Mutations at the interface of a minibinder and a hemerythrin-like protein

A tyrosine on a helical face of the target lay against both contacting helices of the starting design, a 65-residue minibinder. The target was a hemerythrin-like domain-containing protein from the Cyanobacteriota/Melainabacteria group. All structures were computed, and every outcome came from comparing predicted interfaces rather than from measurement.

Target sequence: MGENAQGDAHVVDMLRADHGQIRELLSRLEMADKAEQDRVLADLFLDLRIFSVLEQQFFYPSLSPIVDEKQILELGKELYFMLTLMLELESTYASEEPLQTTLAQLRVCFDQHVTKDEGLFKQMERWAVDCRSQLSIVADKMEVYRVELKQKLCRNFKAQCQNSFAPPALVHRRCA

Starting binder sequence: MSDSEVAEILGKAFNLIVINADNAKSEKTIKSILKILRPFAFDDKELTEEDIEELKKQSEKLKKN

Computed backbone of the complex, before any changes:
Amino acid sequence: MGENAQGDAHVVDMLRADHGQIRELLSRLEMADKAEQDRVLADLFLDLRIFSVLEQQFFYPSLSPIVDEKQILELGKELYFMLTLMLELESTYASEEPLQTTLAQLRVCFDQHVTKDEGLFKQMERWAVDCRSQLSIVADKMEVYRVELKQKLCRNFKAQCQNSFAPPALVHRRCA
Amino acid sequence: MSDSEVAEILGKAFNLIVINADNAKSEKTIKSILKILRPFAFDDKELTEEDIEELKKQSEKLKKN
């Protein structure tokens, strides 16, 4: 009865991998020259969008037994704030303006979000024994949707790329 | 409306914004959704029933794009 569920480990491992990848992309963007910025931004926008949807649609709702409705709503506000900063960063890049201010805001927001997620993972250790099978199902659904969402986002980039007047670099890299 | 119901509506709108973010036909609708959500997200103001109805309306427009 007291053992942690392998199901929560699977979800936690998945989300920690996302955290690490997104942190790496943020750090590389800070150091990138112009040629590298296109690729790093494309990867960042894809990974952060997918991560945010997986948390909003699957992970946070699954926590209803241990996190009240108000806390779930506040977590959703954070994801919305990060989405807004990401869209602002994308707009700033498209306008060829300096990225430093918006990137710094996004990095602080994301690091704080990771800290909150790690607190949730700790809470799950005690609870997950009773909900092991549900958490395993959630992890499976998240992986299925990750594939579907990545495919949808790649189709949208292909449509944009076929507009020959748009800069194609970000679209090509995101669809690869 | 309960916090759970608001969270579900927010999540659906969020997913639709992500899917349509690079679609030029969706730009106006996405901006409308972000405008509704800005006081909620940035200024800690609650969504009114009117805000929620408008969110649902704009989300349906995104589905049709």

Each candidate was made by mutating the running best binder, initially the starting design. The first combined V18E, I19L and L34R. In binder helix 1, V18 had touched target R49 and V53, and I19 target L149, K152 and N156. In helix 2, L34 had rested on target Y80. The candidate ranked far worse and could not be placed reliably on the target. Putting charges at nonpolar contacts was a plausible cause.

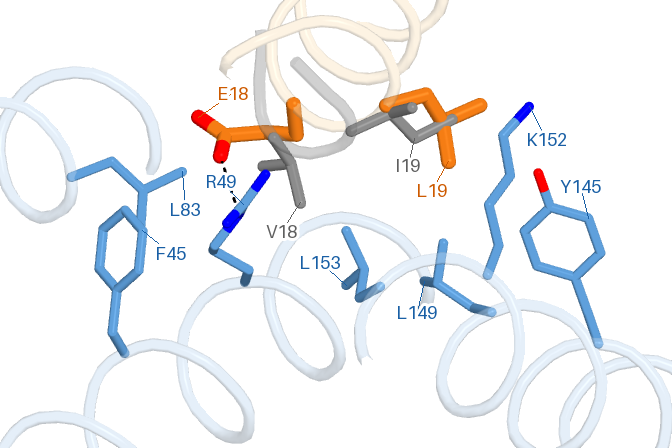
V18E and I19L near target R49, L149 and K152, with old side chains gray, new ones orange and target residues blue. Only one of the repeated predictions is pictured each time, with dashes for its possible hydrogen bonds; the text counts only contacts that most of the models share.

I19Y alone replaced the isoleucine lying against target L149 and K152. It was predicted to weaken binding. The tyrosine kept that packing and hydrogen-bonded to target Y145, but backbone bonds to target N156 and, from binder S4, to target E69 disappeared. The larger ring may have shifted helix 1.

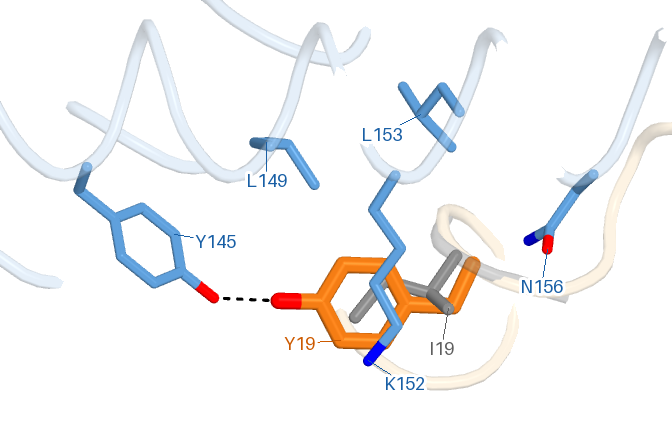
I19Y beside target Y145, L149, K152 and N156.

The next candidate carried I17T, A21Y and F42Y. Binder I17 had contacted target L83, A21 had grazed target R49 and L87, and F42 had covered target F81 and T84. A weaker binder was expected. Y21 reached target F45, L87 and E90, and Y42 kept the old packing, but T17 lost steady contact and binder D3 and V6 left target L73. These losses apparently outweighed the gains.

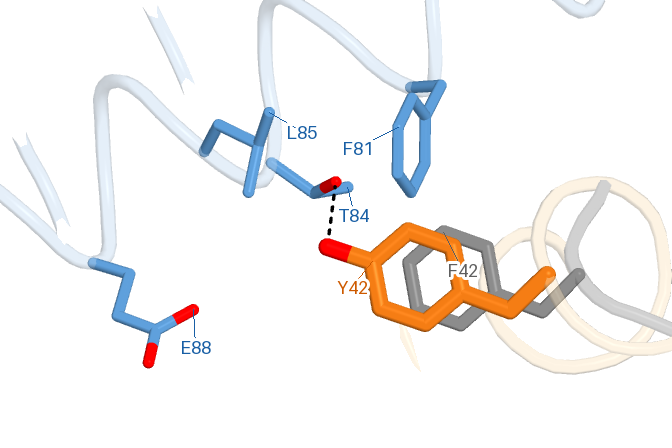
F42Y beside target F81 and T84.

S2Y, L34N and L37I altered a loop serine that brushed target E69 and helix 2 leucines that lay on target Y80. The combination ranked worse. Y2 found no steady partner, while N34 hydrogen-bonded to Y80 and I37 still packed there. Binder D3 and V6 again left target L73, which, with less nonpolar cover for Y80, may explain the decline.

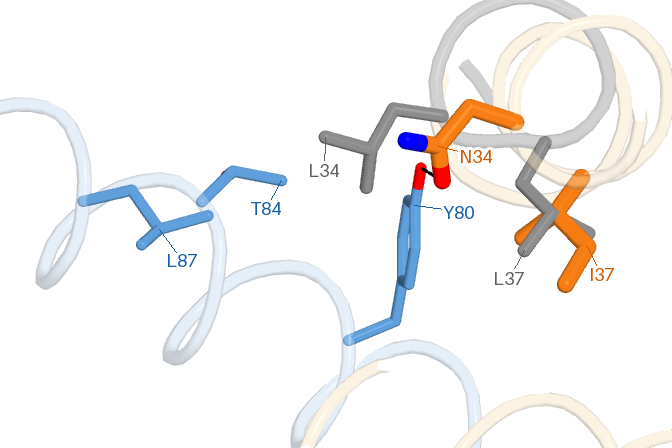
L34N and L37I near target Y80, T84 and L87.

G11S added a side chain to a helix 1 glycine whose backbone bonded to target Q57. Predicted binding was essentially unchanged, and the mutation was not kept. The serine touched target Q56 and added a hydrogen bond to Q57, perhaps offset by the loss of binder I19's bond to target N156.

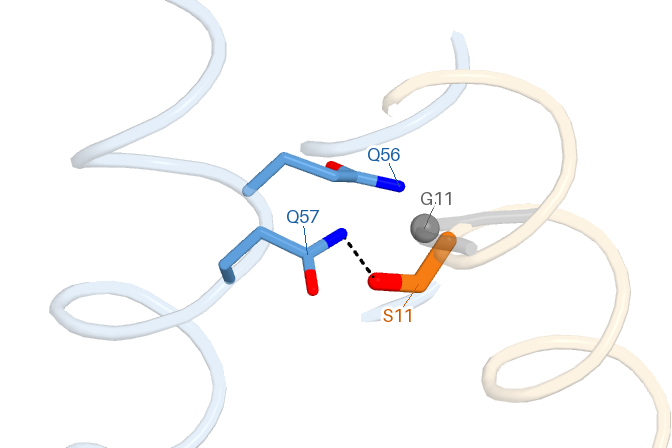
G11S beside target Q56 and Q57.

D22E lengthened a loop aspartate that formed salt bridges with target R49 and R174, touched F157 and sat near the like-charged E90. The mutation was predicted to weaken binding. Glutamate gained a backbone bond to target Q160 but lost R174, and binder F40 left target L73. The longer acid may have fitted less well while leaving the repulsion unrelieved.

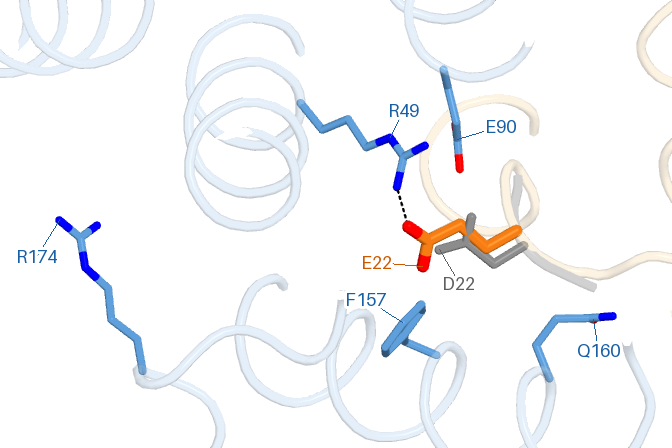
D22E among target R49, E90, F157, Q160 and R174.

L10R, D22N and L37F were tried together. Binder L10 had lain over target G76, D22 had paired with the target arginines, and L37 had touched target Y80. This candidate ranked far worse, with no dependable bound arrangement. An arginine facing a glycine surface, which offers no countercharge, was one possible cause.

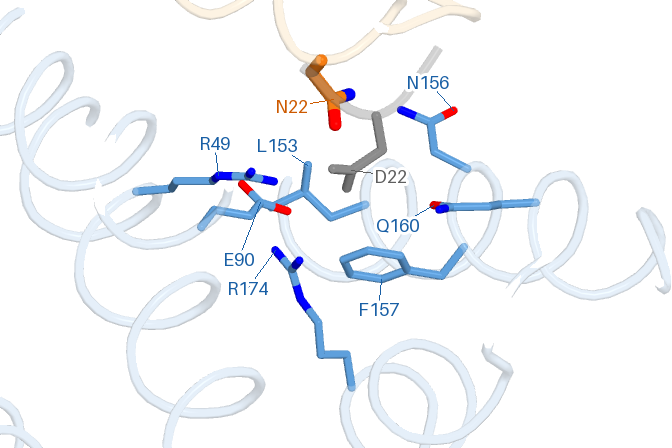
D22N, laid onto the earlier design's pose, near target R49, E90 and R174.

A7P, L10A and I17R all fell in helix 1, where A7 had skimmed target I72 and L73, L10 had met target G76, and I17 target L83. The result was expected to be a much weaker binder, and its position on the target was uncertain. Proline may have disturbed the helix while the other mutations removed nonpolar packing.

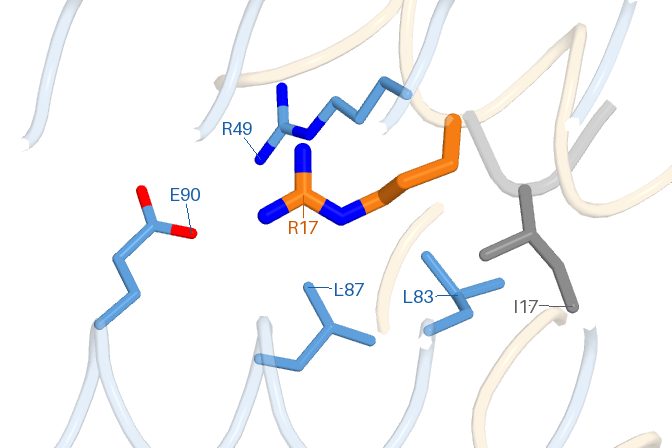
I17R, laid onto the earlier design's pose, near target R49, L83 and L87.

G11S returned alongside F14K and L34P. Binder G11 had bonded to target Q57, L34 had touched target Y80, and F14 had nestled among target S52, V53, Q56, L79, Y80 and L83. The set was predicted to weaken binding greatly, and no credible complex emerged. Since G11S alone had been neutral, suspicion fell on lysine in a largely nonpolar pocket, proline within helix 2, or both.

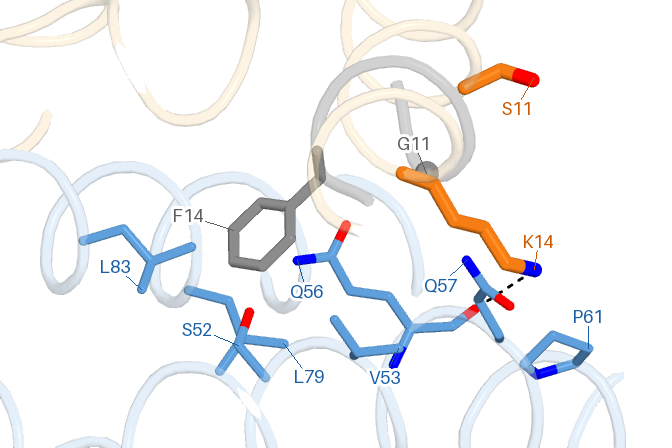
F14K and G11S near target S52, V53, Q57, L79 and L83.

Another candidate joined I19L, R38E and D44L. Binder I19 had packed against target L149 and K152, R38 had only grazed target Y80, and loop residue D44 had formed a salt bridge with target K77 near E74. It ranked far worse. Without a reliable complex to inspect, loss of the salt bridge remained only a possible reason.

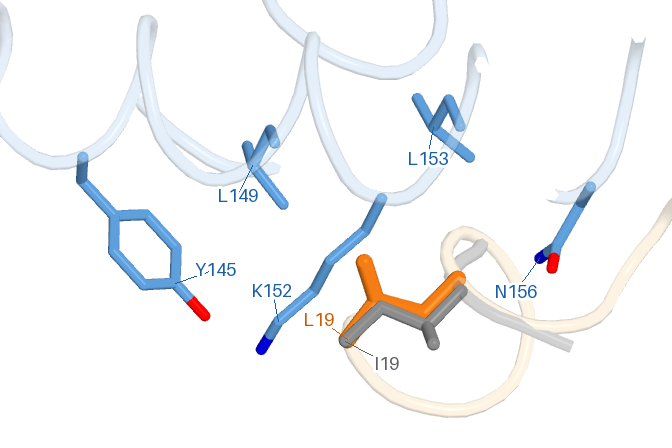
I19L beside target L149, K152 and N156.

A7F enlarged the helix 1 alanine that scarcely reached target I72 and L73. It was predicted to strengthen binding greatly, and the candidate replaced the starting design as the running best. The ring packed among target Q56, P61, I72, L73 and G76, probably filling a mostly nonpolar hollow that alanine had left empty.

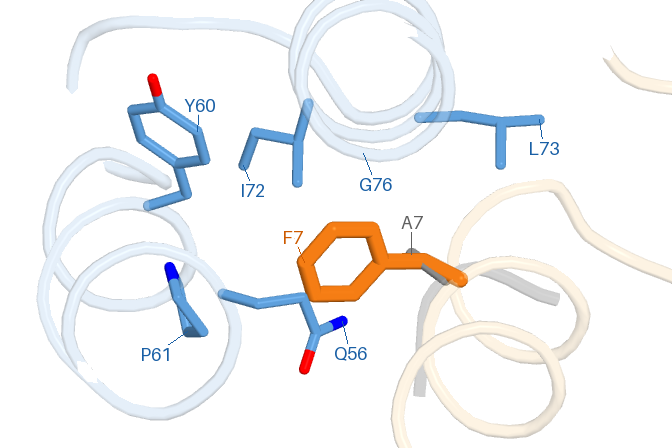
A7F among target Q56, P61, I72, L73 and G76.

F14H, D22S and K57R were made on this background. Binder F14 had occupied the pocket of target S52, V53, L79, Y80 and L83, D22 had paired with target R49 close to E90, and K57 in helix 3 had no stable target contact. The candidate ranked better and became the running best. H14 hydrogen-bonded to target S52 while still touching L79 and L83. S22 gave up the salt bridge but contacted target F157 and Q160, and R57 remained uninvolved. A polar partner for S52 or reduced repulsion from E90 may have helped, though neither effect was isolated.

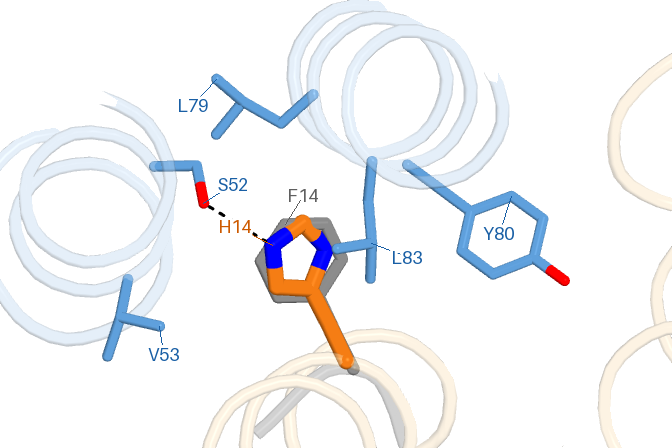
F14H among target S52, V53, L79, Y80 and L83.

G11A added a methyl group where glycine now only brushed target Q56 and Q57. The ranking hardly moved, so glycine was retained. A11 touched Q56 and made a backbone bond to Q57. Binder H14 also engaged target Q56, while binder F7 lost its backbone bond there, suggesting an even exchange.

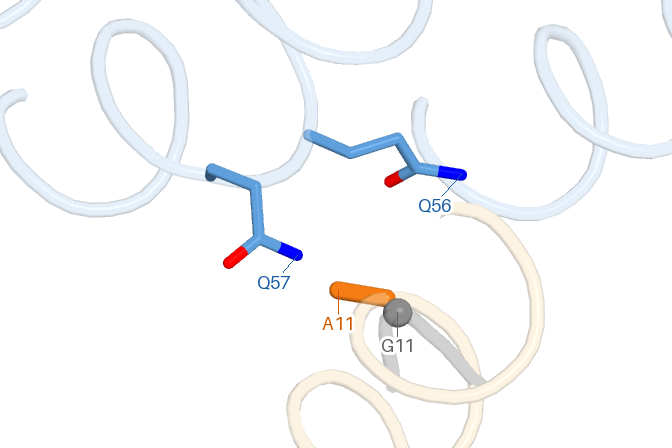
G11A beside target Q56 and Q57.

D3R, F7E and I19K spanned helix 1. Binder D3 had contacted target E69, K70 and L73, F7 had filled its hollow, and I19 had met target K152 and N156. A much weaker binder was expected, and no trustworthy placement was found. Loss of the ring and new positive charges near target lysines were both plausible causes.

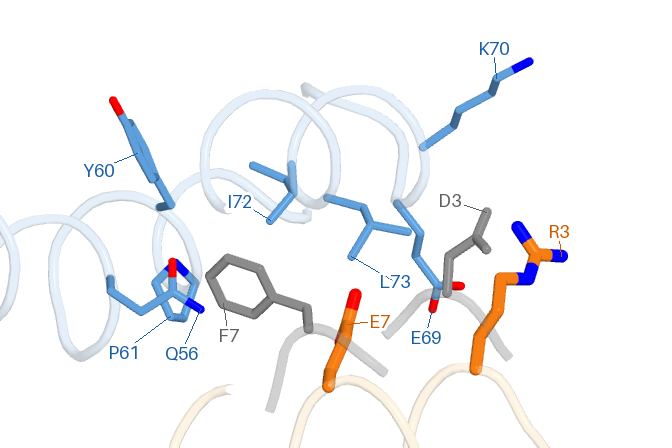
F7E and D3R near target P61, E69, K70, I72 and L73.

F7E was then combined with A21G and A41I. Binder F7 had lain between target P61 and L73, A21 had skimmed target R49 and L87, and A41 had touched target Y80. These mutations were predicted to weaken binding sharply. E7 hydrogen-bonded to target Q56 and still touched I72 and L73, but lost P61 and G76. G21 made only glancing contact, and I41 packed against target K77 and Y80. Glutamate probably replaced the ring poorly, although glycine could also have loosened the helix.

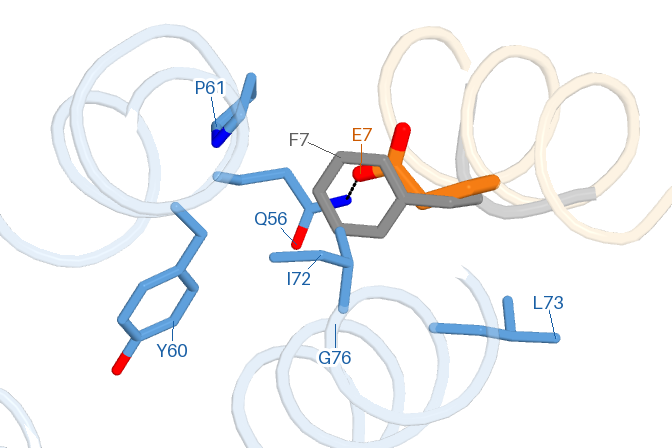
F7E among target Q56, P61, I72, L73 and G76.

V6K, N15T and A41V changed a valine lying on target L73, an asparagine hydrogen-bonded to target Y145, and the alanine on target Y80. This candidate ranked better and became the running best. K6 still packed against L73, presumably through its hydrocarbon stem, and T15 bonded to target Q57 instead. V41 touched both target K77 and Y80, while binder F42 left target T84. The new hydrogen bond or fuller packing may have contributed, but their effects could not be separated.

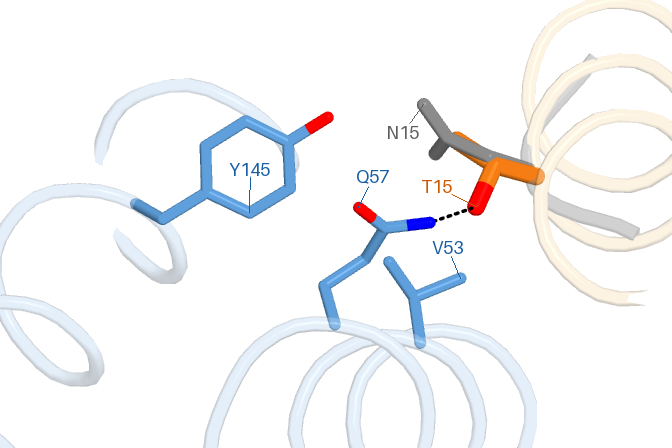
N15T near target V53, Q57 and Y145.

That candidate was the best overall, carrying V6K, A7F, F14H, N15T, D22S, A41V and K57R. It ranked far better than the starting design, and its interface was predicted with confidence.

Final binder sequence: MSDSEKFEILGKAHTLIVINASNAKSEKTIKSILKILRPFVFDDKELTEEDIEELKRQSEKLKKN

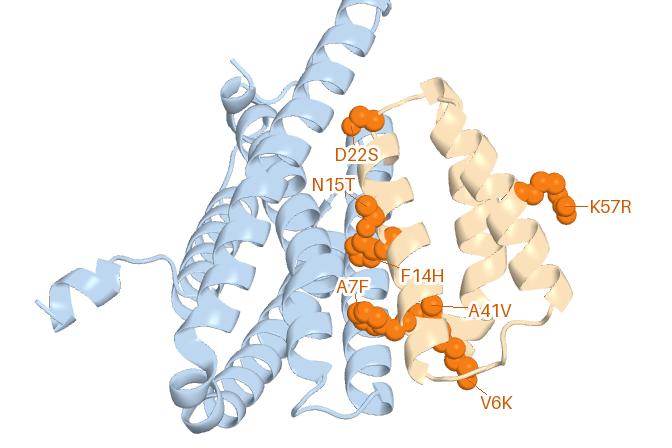
The final complex, with the target pale blue, the binder pale orange and side chains that differ from the start shown as orange spheres.

The predictions most clearly favored a large nonpolar ring at binder position 7, seated among target Q56, P61, I72, L73 and G76. Phenylalanine there was the only gain traced to a single mutation. Further along helix 1, the preferred design kept nonpolar residues at positions 10, 17, 18 and 19, against target G76, L83, V53 and K152, respectively. Helix 2 surrounded target Y80 with aliphatic side chains at 34, 37 and 41, placed rings at 40 and 42 against target L73 and F81, and led into an acid at 44 that paired with target K77. Histidine at 14 facing target S52, threonine at 15 facing target Q57, serine at 22 and valine at 41 were favored only as parts of combinations.

The predictions disfavored tyrosine at 19 and a longer acid at 22, as well as combinations that put proline in a contacting helix or charge at positions 7, 10, 14, 17, 18, 19 or 34. Lysine was accommodated at position 6, and small additions at 11 made little difference. Overall, they favored filling the target's nonpolar hollow and preserving the surrounding packing, since a new hydrogen bond alone did not ensure stronger predicted binding.